# Designing a minibinder for a stingray stefin-3-like protein

The binder covers a face of the target made of several strands, the loops joining them and both ends of the chain. The target is a stefin-3-like protein from the stingray family Dasyatidae, and the sequence may be one domain of it. Every structure and outcome here is a computational prediction, not an experimental measurement.

Target: MSSTVLKADDKVKDILTKVRPAVEKKCSQKATSFEPIEYRVSEVIGTMYLVKVDTGFTHNYLHVEIYDSPCGGPFLVAQAENNMRNDHLVPLVWRE

Starting binder, 74 residues: GGYLYYIALIMNYVILLVIDKETGEPVEIDIWRVNRKNKKSVKRAIRKARRILMKKYGVKKKDYPPVKEDKDYQ

Structure prediction before any mutation:
Amino acid sequence: MSSTVLKADDKVKDILTKVRPAVEKKCSQKATSFEPIEYRVSEVIGTMYLVKVDTGFTHNYLHVEIYDSPCGGPFLVAQAENNMRNDHLVPLVWRE
Amino acid sequence: GGYLYYIALIMNYVILLVIDKETGEPVEIDIWRVNRKNKKSVKRAIRKARRILMKKYGVKKKDYPPVKEDKDYQ
Repeated sequence: MSSTVLKADDKVKDILTKVRPAVEKKCSQKATSFEPIEYRVSEVIGTMYLVKVDTGFTHNYLHVEIYDSPCGGPFLVAQAENNMRNDHLVPLVWRE
Repeated sequence: GGYLYYIALIMNYVILLVIDKETGEPVEIDIWRVNRKNKKSVKRAIRKARRILMKKYGVKKKDYPPVKEDKDYQ
């Protein structure tokens, strides 16, 4: 996966829009905003996105991992809540 | 006839993708979460993907696709 963080663009906005219902269903609070801020991307066979999402709350930025296969998807594969705006986008790990 | 088979290691995921060669449509997409820093975790997921290829699709051990991985993962 690239260590480069990209500013949100139309590509990630489109991807995020497609998984928005699944993300919102898992959220502990109703988002008042749903805007991607930045992302990291890896393309091997299909594309994996790690996206920072502004939900309108100062202490509730989401980090979302999304898989967009060459022939299906996108799929929400993991998310983490309660991040700060400047928390680094790092691949999500299992939480016990 | 026939299928295309792919196994990828992307971020903390192993992905199996099987595509119908004639239609280009996915026949199977499996995603396993792994601990990328734990070689046993990754190895177990790759074994699961290969077992599916062998049992469901008849792929022989000599014909397993290479596991492609993202080059920049830390």

Each design edits the parent, the best binder so far, and is compared with it. Edited positions always belong to the binder.

## Design 1

Q: I15, in the binder's second strand, rests against target Y67. What does I15D do?

A: The modelled interface deteriorates sharply, and no reliable pose emerges. A short, charged aspartate probably cannot cover an aromatic ring as isoleucine does, and burying it would cost its contact with water.

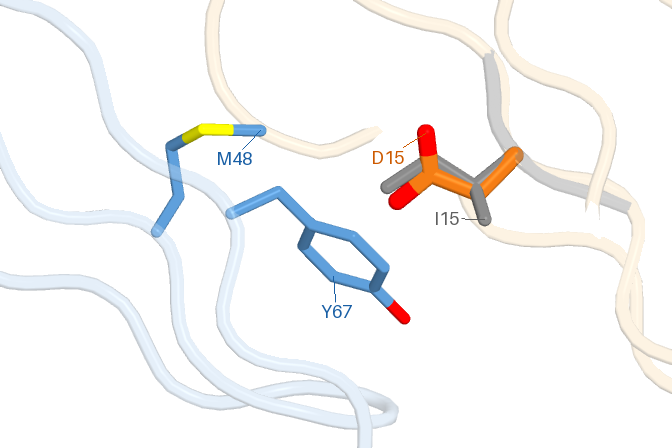
I15D laid onto the parent's pose near target M48 and Y67, with the old side chain gray, the new one orange and target residues blue. Dashes in these pictures mark polar contacts in a single prediction; the text follows the consensus of the predictions, so the two can differ.

## Design 2

Q: Loop residue M11 touches target M1, M48, E65 and P91; strand residue I19 touches target C71; and loop residue D70 hydrogen-bonds to target S42 and the M1 backbone. How do M11G, I19S and D70A fare together?

A: The calculation strongly disfavors them and cannot place the binder with confidence. Two nonpolar side chains and a hydrogen-bond acceptor go at once, so any of these losses could be responsible.

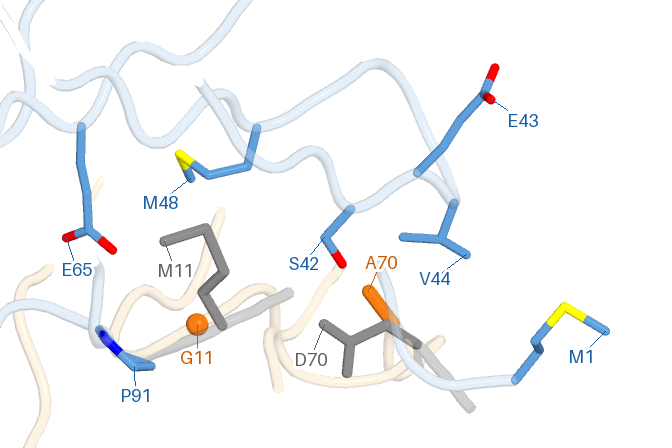
M11G and D70A, with target M1, S42, M48, E65 and P91.

## Design 3

Q: W32, in the third strand, has no lasting target contact, and loop residue E69 only grazes target V44. What follows from W32F with E69Q?

A: The pair is computed to be highly favorable and becomes the parent. Neither position gains contacts. Elsewhere, binder Y13 now packs against and hydrogen-bonds to target W94, and binder S41 meets target E96. The edits may help indirectly by changing how the binder sits, but their contributions cannot be separated.

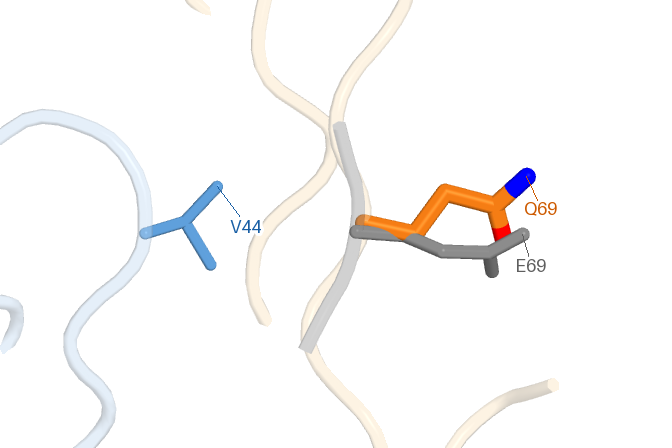
E69Q beside target V44.

## Design 4

Q: Third-strand I29 lies against target F75, while D70 touches and hydrogen-bonds to target S42. What happens with I29T and D70I?

A: Predicted binding falls steeply, leaving no trustworthy pose. Threonine offers the phenyl ring less nonpolar surface, and isoleucine's side chain cannot hydrogen-bond to serine. Either change may be costly.

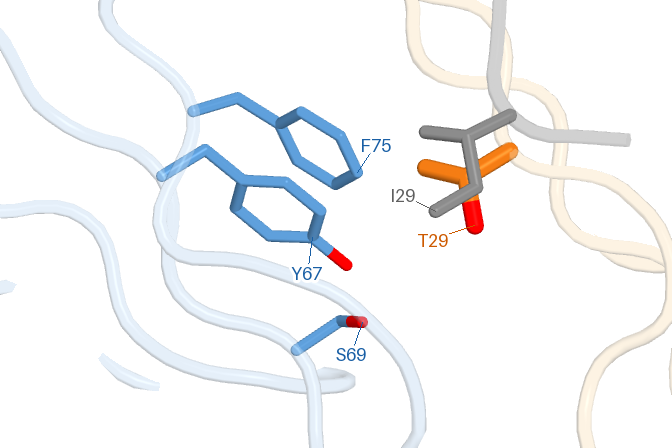
I29T, with target Y67, S69 and F75.

## Design 5

Q: First-strand I10 contacts target V44 and M48; M11 contacts target M48, L50 and P91; and loop residue V34 brushes target W94 and E96. What is the effect of I10L, M11Y and V34R?

A: This combination is computed to be very unfavorable, and its placement is uncertain. Leucine branches differently from isoleucine, and tyrosine is bulkier than methionine, so the fit around target M48 may suffer. The added arginine could also contribute.

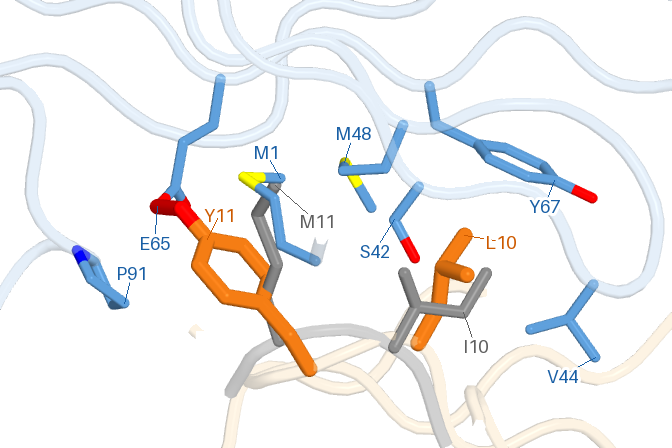
M11Y and I10L, with target V44, M48, E65 and P91.

## Design 6

Q: I15 meets target Y67, and loop residue K68 meets target I45. How does the binder respond to I15V and K68V?

A: The modelled interface deteriorates greatly. V15 still reaches target Y67, and V68 touches target V44 as well as I45, but binder L17 loses a contact with target C71. A shorter side chain at 15 may fill the space less well, or the lost charge at 68 may matter.

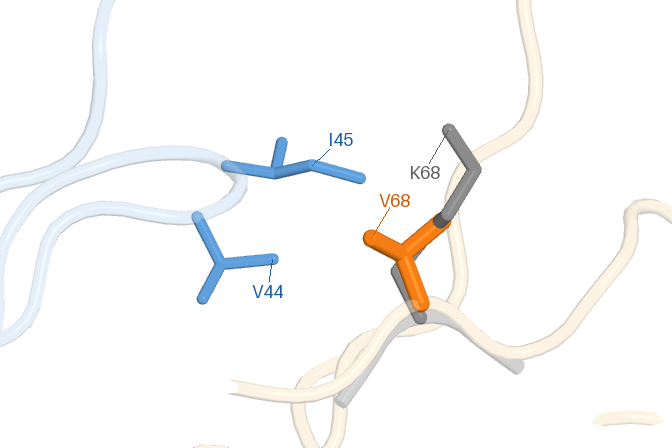
K68V, with target V44 and I45.

## Design 7

Q: M11 sits against target M48, L50 and P91, and third-strand R33 lies on target W94. What comes of M11L with R33N?

A: The calculation disfavors the pair. L11 contacts target M1, M48, E65 and P91, and N33 still touches target W94, while binder D72 leaves target S2. Leucine may adapt less well than flexible methionine, or asparagine may be a poorer partner for an aromatic ring than the long, positive arginine.

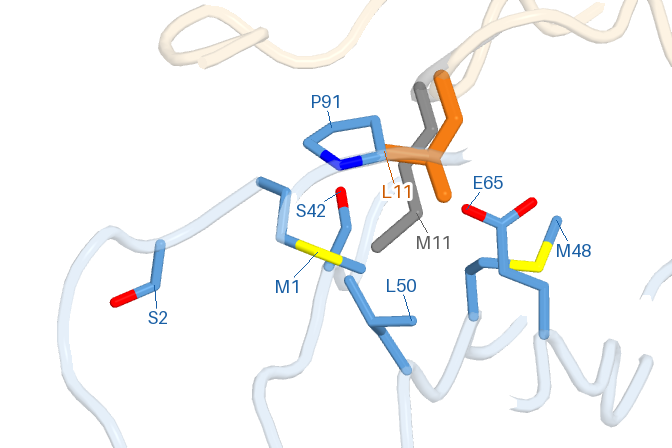
M11L, with target M1, M48, L50, E65 and P91.

## Design 8

Q: First-strand L9 skims target V44. Second-strand Y13 packs against target M48, E65, V77 and W94, hydrogen-bonding to E65 and W94. What do L9Y and Y13H do?

A: They are heavily disfavored by the calculation, which finds no dependable pose. Histidine is shorter than tyrosine and lacks its hydroxyl, so it probably cannot serve all these partners. The larger residue at 9 may share the blame.

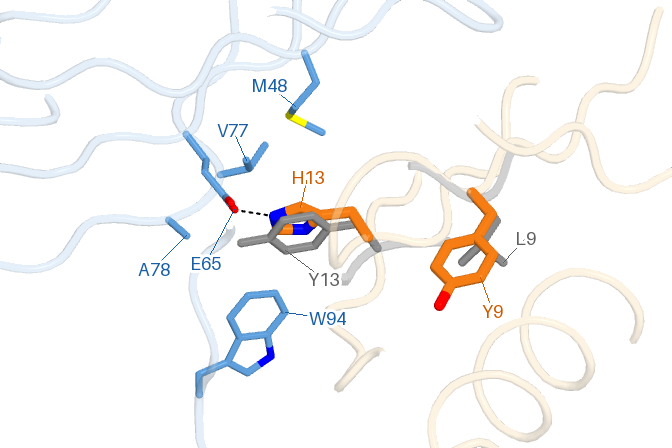
Y13H and L9Y, with target M48, E65, V77 and W94.

## Design 9

Q: M11 covers target M48, L50 and P91. In the binder's tail, Q69 grazes target V44 and D72 touches target M1 and S2. How do M11D, Q69I and D72Q fare?

A: The modelled interface deteriorates severely, with no convincing placement. Aspartate at 11 would bring a negative charge to a nonpolar patch near target E65, a plausible cause, although the tail edits are not tested separately.

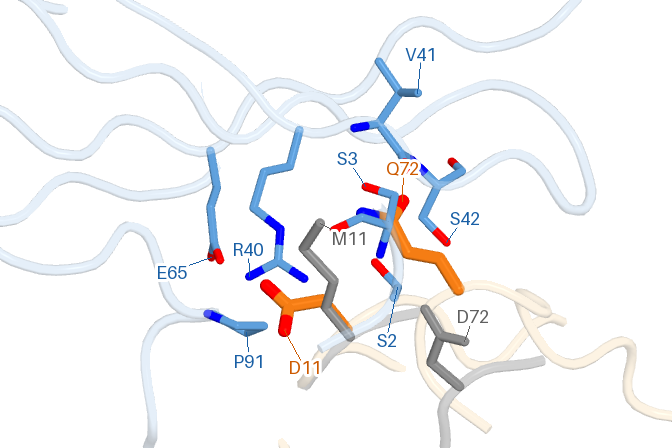
M11D and D72Q laid onto the parent's pose, with target S2, S42, E65 and P91.

## Design 10

Q: First-strand A8 faces target I45, and M11 nestles against target M48, L50 and P91. What results from A8F and M11N?

A: The result is computed to be strongly unfavorable, and the pose is unresolved. Phenylalanine may crowd a space that suits alanine, while polar asparagine is probably a poor substitute for methionine's nonpolar chain.

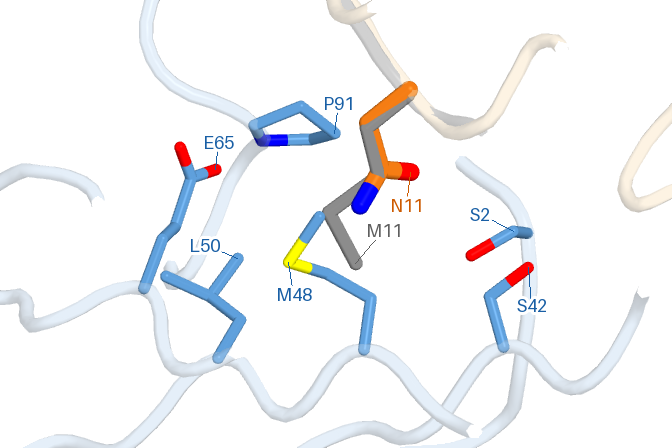
M11N laid onto the parent's pose, with target M48, L50, E65 and P91.

## Design 11

Q: R33 rests on target W94. What does R33Y do alone?

A: It is disfavored by the calculation. Y33 touches target V93 and W94 and hydrogen-bonds to the W94 backbone, but binder S41 loses target E96. Extra local contacts do not ensure a better prediction. As design 7 also suggests, arginine's reach or charge may suit this region near the acidic end of the target chain.

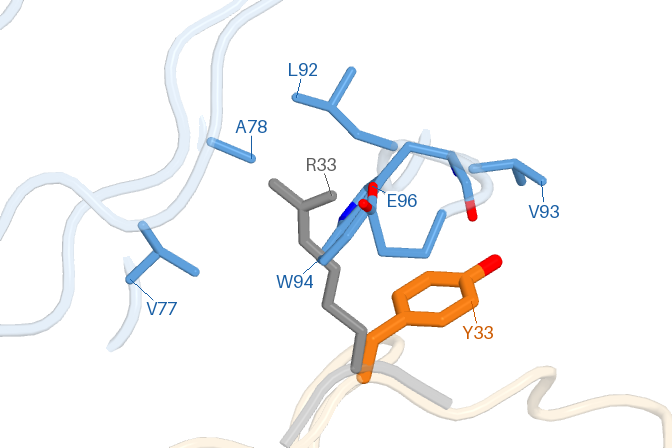
R33Y, with target V93, W94 and E96.

## Design 12

Q: K68 leans on target I45. What is the effect of K68Q?

A: The modelled interface deteriorates. Q68 still touches target I45, so the contacts do not explain the decline. Lysine's positive charge or longer chain may be useful here.

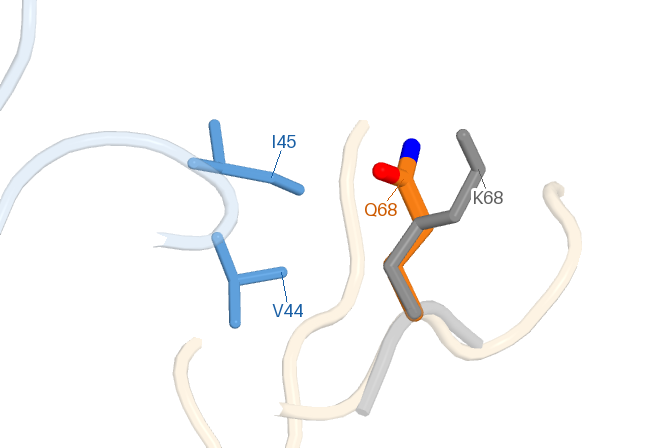
K68Q, with target V44 and I45.

## Design 13

Q: What happens when the same lysine, against target I45, undergoes K68R?

A: Predicted binding is essentially unchanged, and the parent stays. R68 keeps the contact with target I45. Together with the valine and glutamine results, this suggests that a long, positive side chain suits the position.

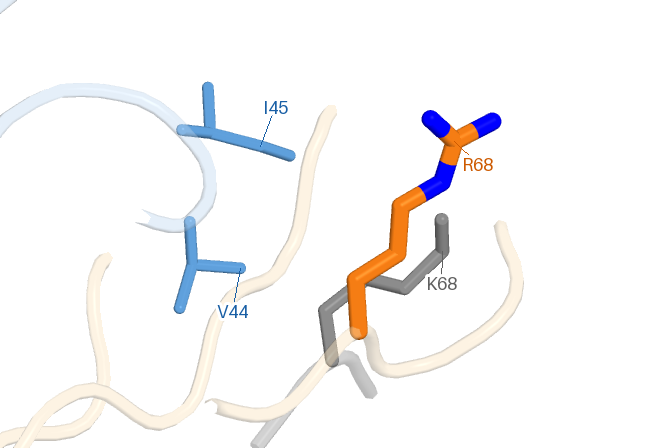
K68R, with target V44 and I45.

## Design 14

Q: In the tail, K68 touches target I45, Q69 brushes target V44, and Y73 contacts target P91. How do K68Q, Q69D and Y73F perform together?

A: The calculation favors them, and all three pass into the new parent. Contacts at 68 and 69 are unchanged, but F73 now packs against target R40, V41, S42, L50 and P91. Binder Q74 gains a backbone hydrogen bond to target R40, while binder S41 and D72 lose target E96 and S2, respectively.

Without a hydroxyl, the ring may settle more easily into this patch. K68Q alone is computed to be unfavorable, so the gain probably involves Y73F or Q69D, though neither is isolated.

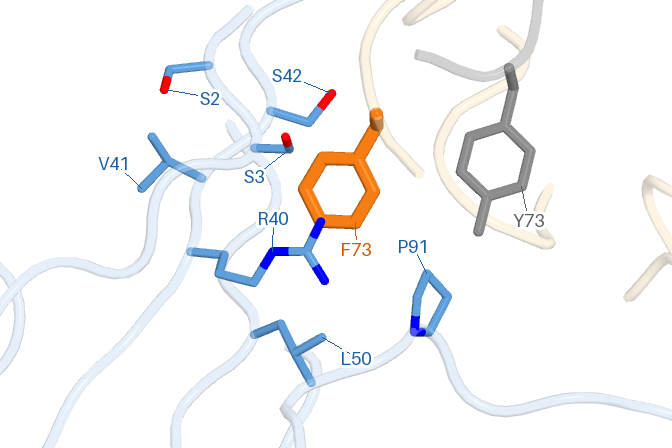
Y73F, with the old binder laid onto the new pose, beside target R40, V41, S42, L50 and P91.

## Design 15

Q: Loop residues G24 and D69 make only glancing contact with target C71 and V44, respectively. What do G24F and D69F bring?

A: The pair is computed to be unfavorable. Neither ring makes more than a glancing contact, while binder F73 loses target V41 and binder Q74 loses its hydrogen bond to target R40. The added bulk may disturb the loops without burying useful surface.

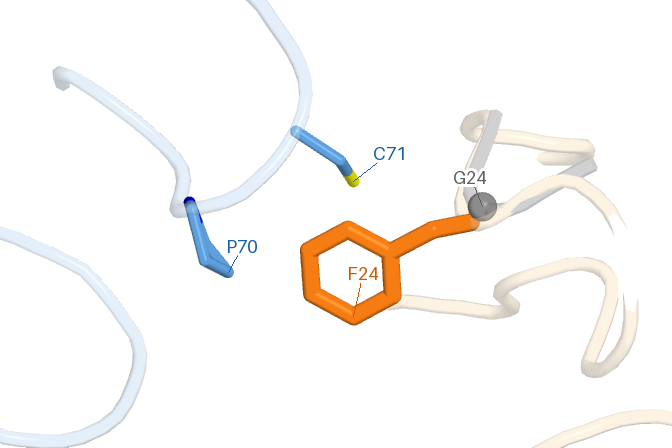
G24F, with target P70 and C71.

## Design 16

Q: First-strand Y6 packs against target I45, and F73 against target R40, V41, S42, L50 and P91. What follows from Y6N and F73H?

A: The modelled interface deteriorates markedly. N6 still touches target I45, but H73 contacts only target M1, and binder Q74 loses its bond to target R40. New contacts from binder M11 and D70 to target M1, and binder L17 to target I45, do not compensate. The more polar histidine probably suits the phenylalanine's site poorly, though Y6N may also hurt.

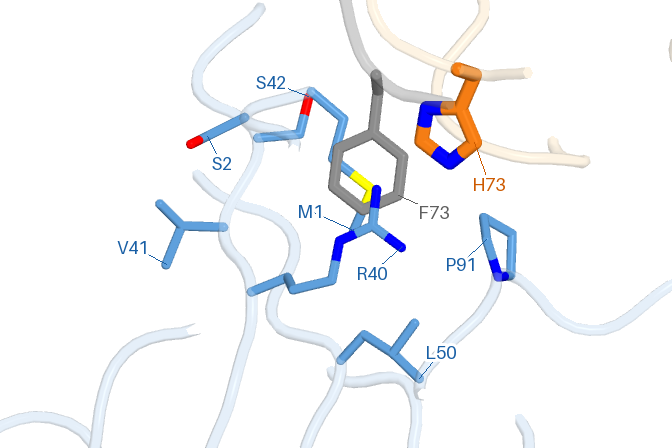
F73H, with target M1, R40, V41, S42, L50 and P91.

## Design 17

Q: I10 contacts target V44 and M48, and third-strand I31 contacts target V77. What happens with I10A and I31A?

A: The calculation disfavors this by a wide margin and yields no credible pose. Trimming both isoleucines to methyl groups probably leaves gaps between the two proteins' nonpolar surfaces.

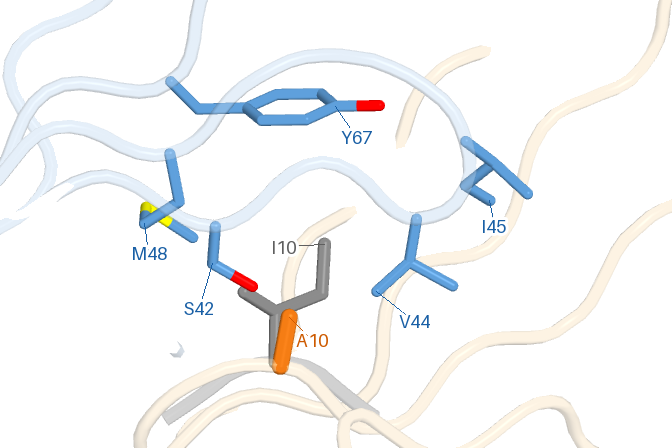
I10A, with target V44, I45 and M48.

## Design 18

Q: P26, in the loop between the second and third strands, presses against target C71. What does P26G do?

A: The modelled interface improves, and the edit is kept. G26 forms a backbone-to-backbone hydrogen bond with target C71. Binder I29 also reaches that cysteine, binder N38 hydrogen-bonds to the backbone of target E96, and binder S41 regains its contact with E96. Glycine has the backbone NH that proline lacks, and its flexibility may let the loop approach more closely.

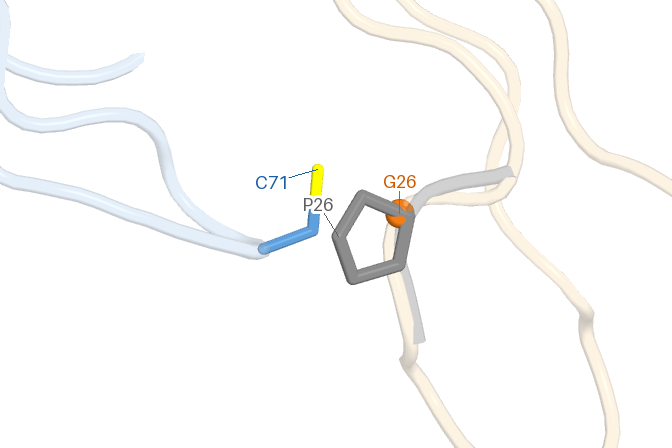
P26G beside target C71.

## What this target wants from a binder

Design 18 is the best overall. It differs from the start by P26G, W32F, K68Q, E69D and Y73F, and its confidently modelled interface is computed to be far more favorable.

Final binder: GGYLYYIALIMNYVILLVIDKETGEGVEIDIFRVNRKNKKSVKRAIRKARRILMKKYGVKKKDYPPVQDDKDFQ

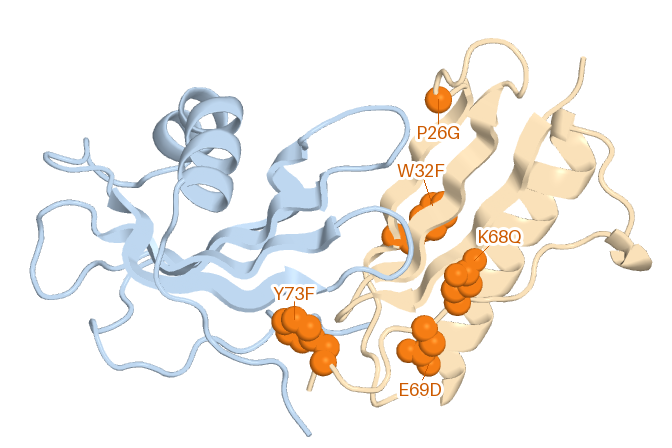
The final complex, with the target pale blue, the binder pale orange and side chains that differ from the start as orange spheres.

The predictions favor a nonpolar binder sheet, with I10 and M11 against target M48, I15 against Y67, I29 against F75 and I31 against V77. Binder Y13 adds both ring packing and hydrogen bonds to target E65 and W94. Apart from I15, support for these positions comes from combined edits.

Around that center, the calculation favors arginine at binder 33 beside target W94, and glycine at 26 for backbone pairing with target C71. In the tail, the favored designs keep D70 bonded to target S42 and place phenylalanine at 73 near target L50 and P91. Lysine or arginine at 68 is favored over glutamine in single edits, although the final binder carries glutamine.

The predictions argue against shrinking the central nonpolar residues or making them polar, replacing the rings at 13 or 73 with histidine, and adding bulky rings where the binder only brushes the target.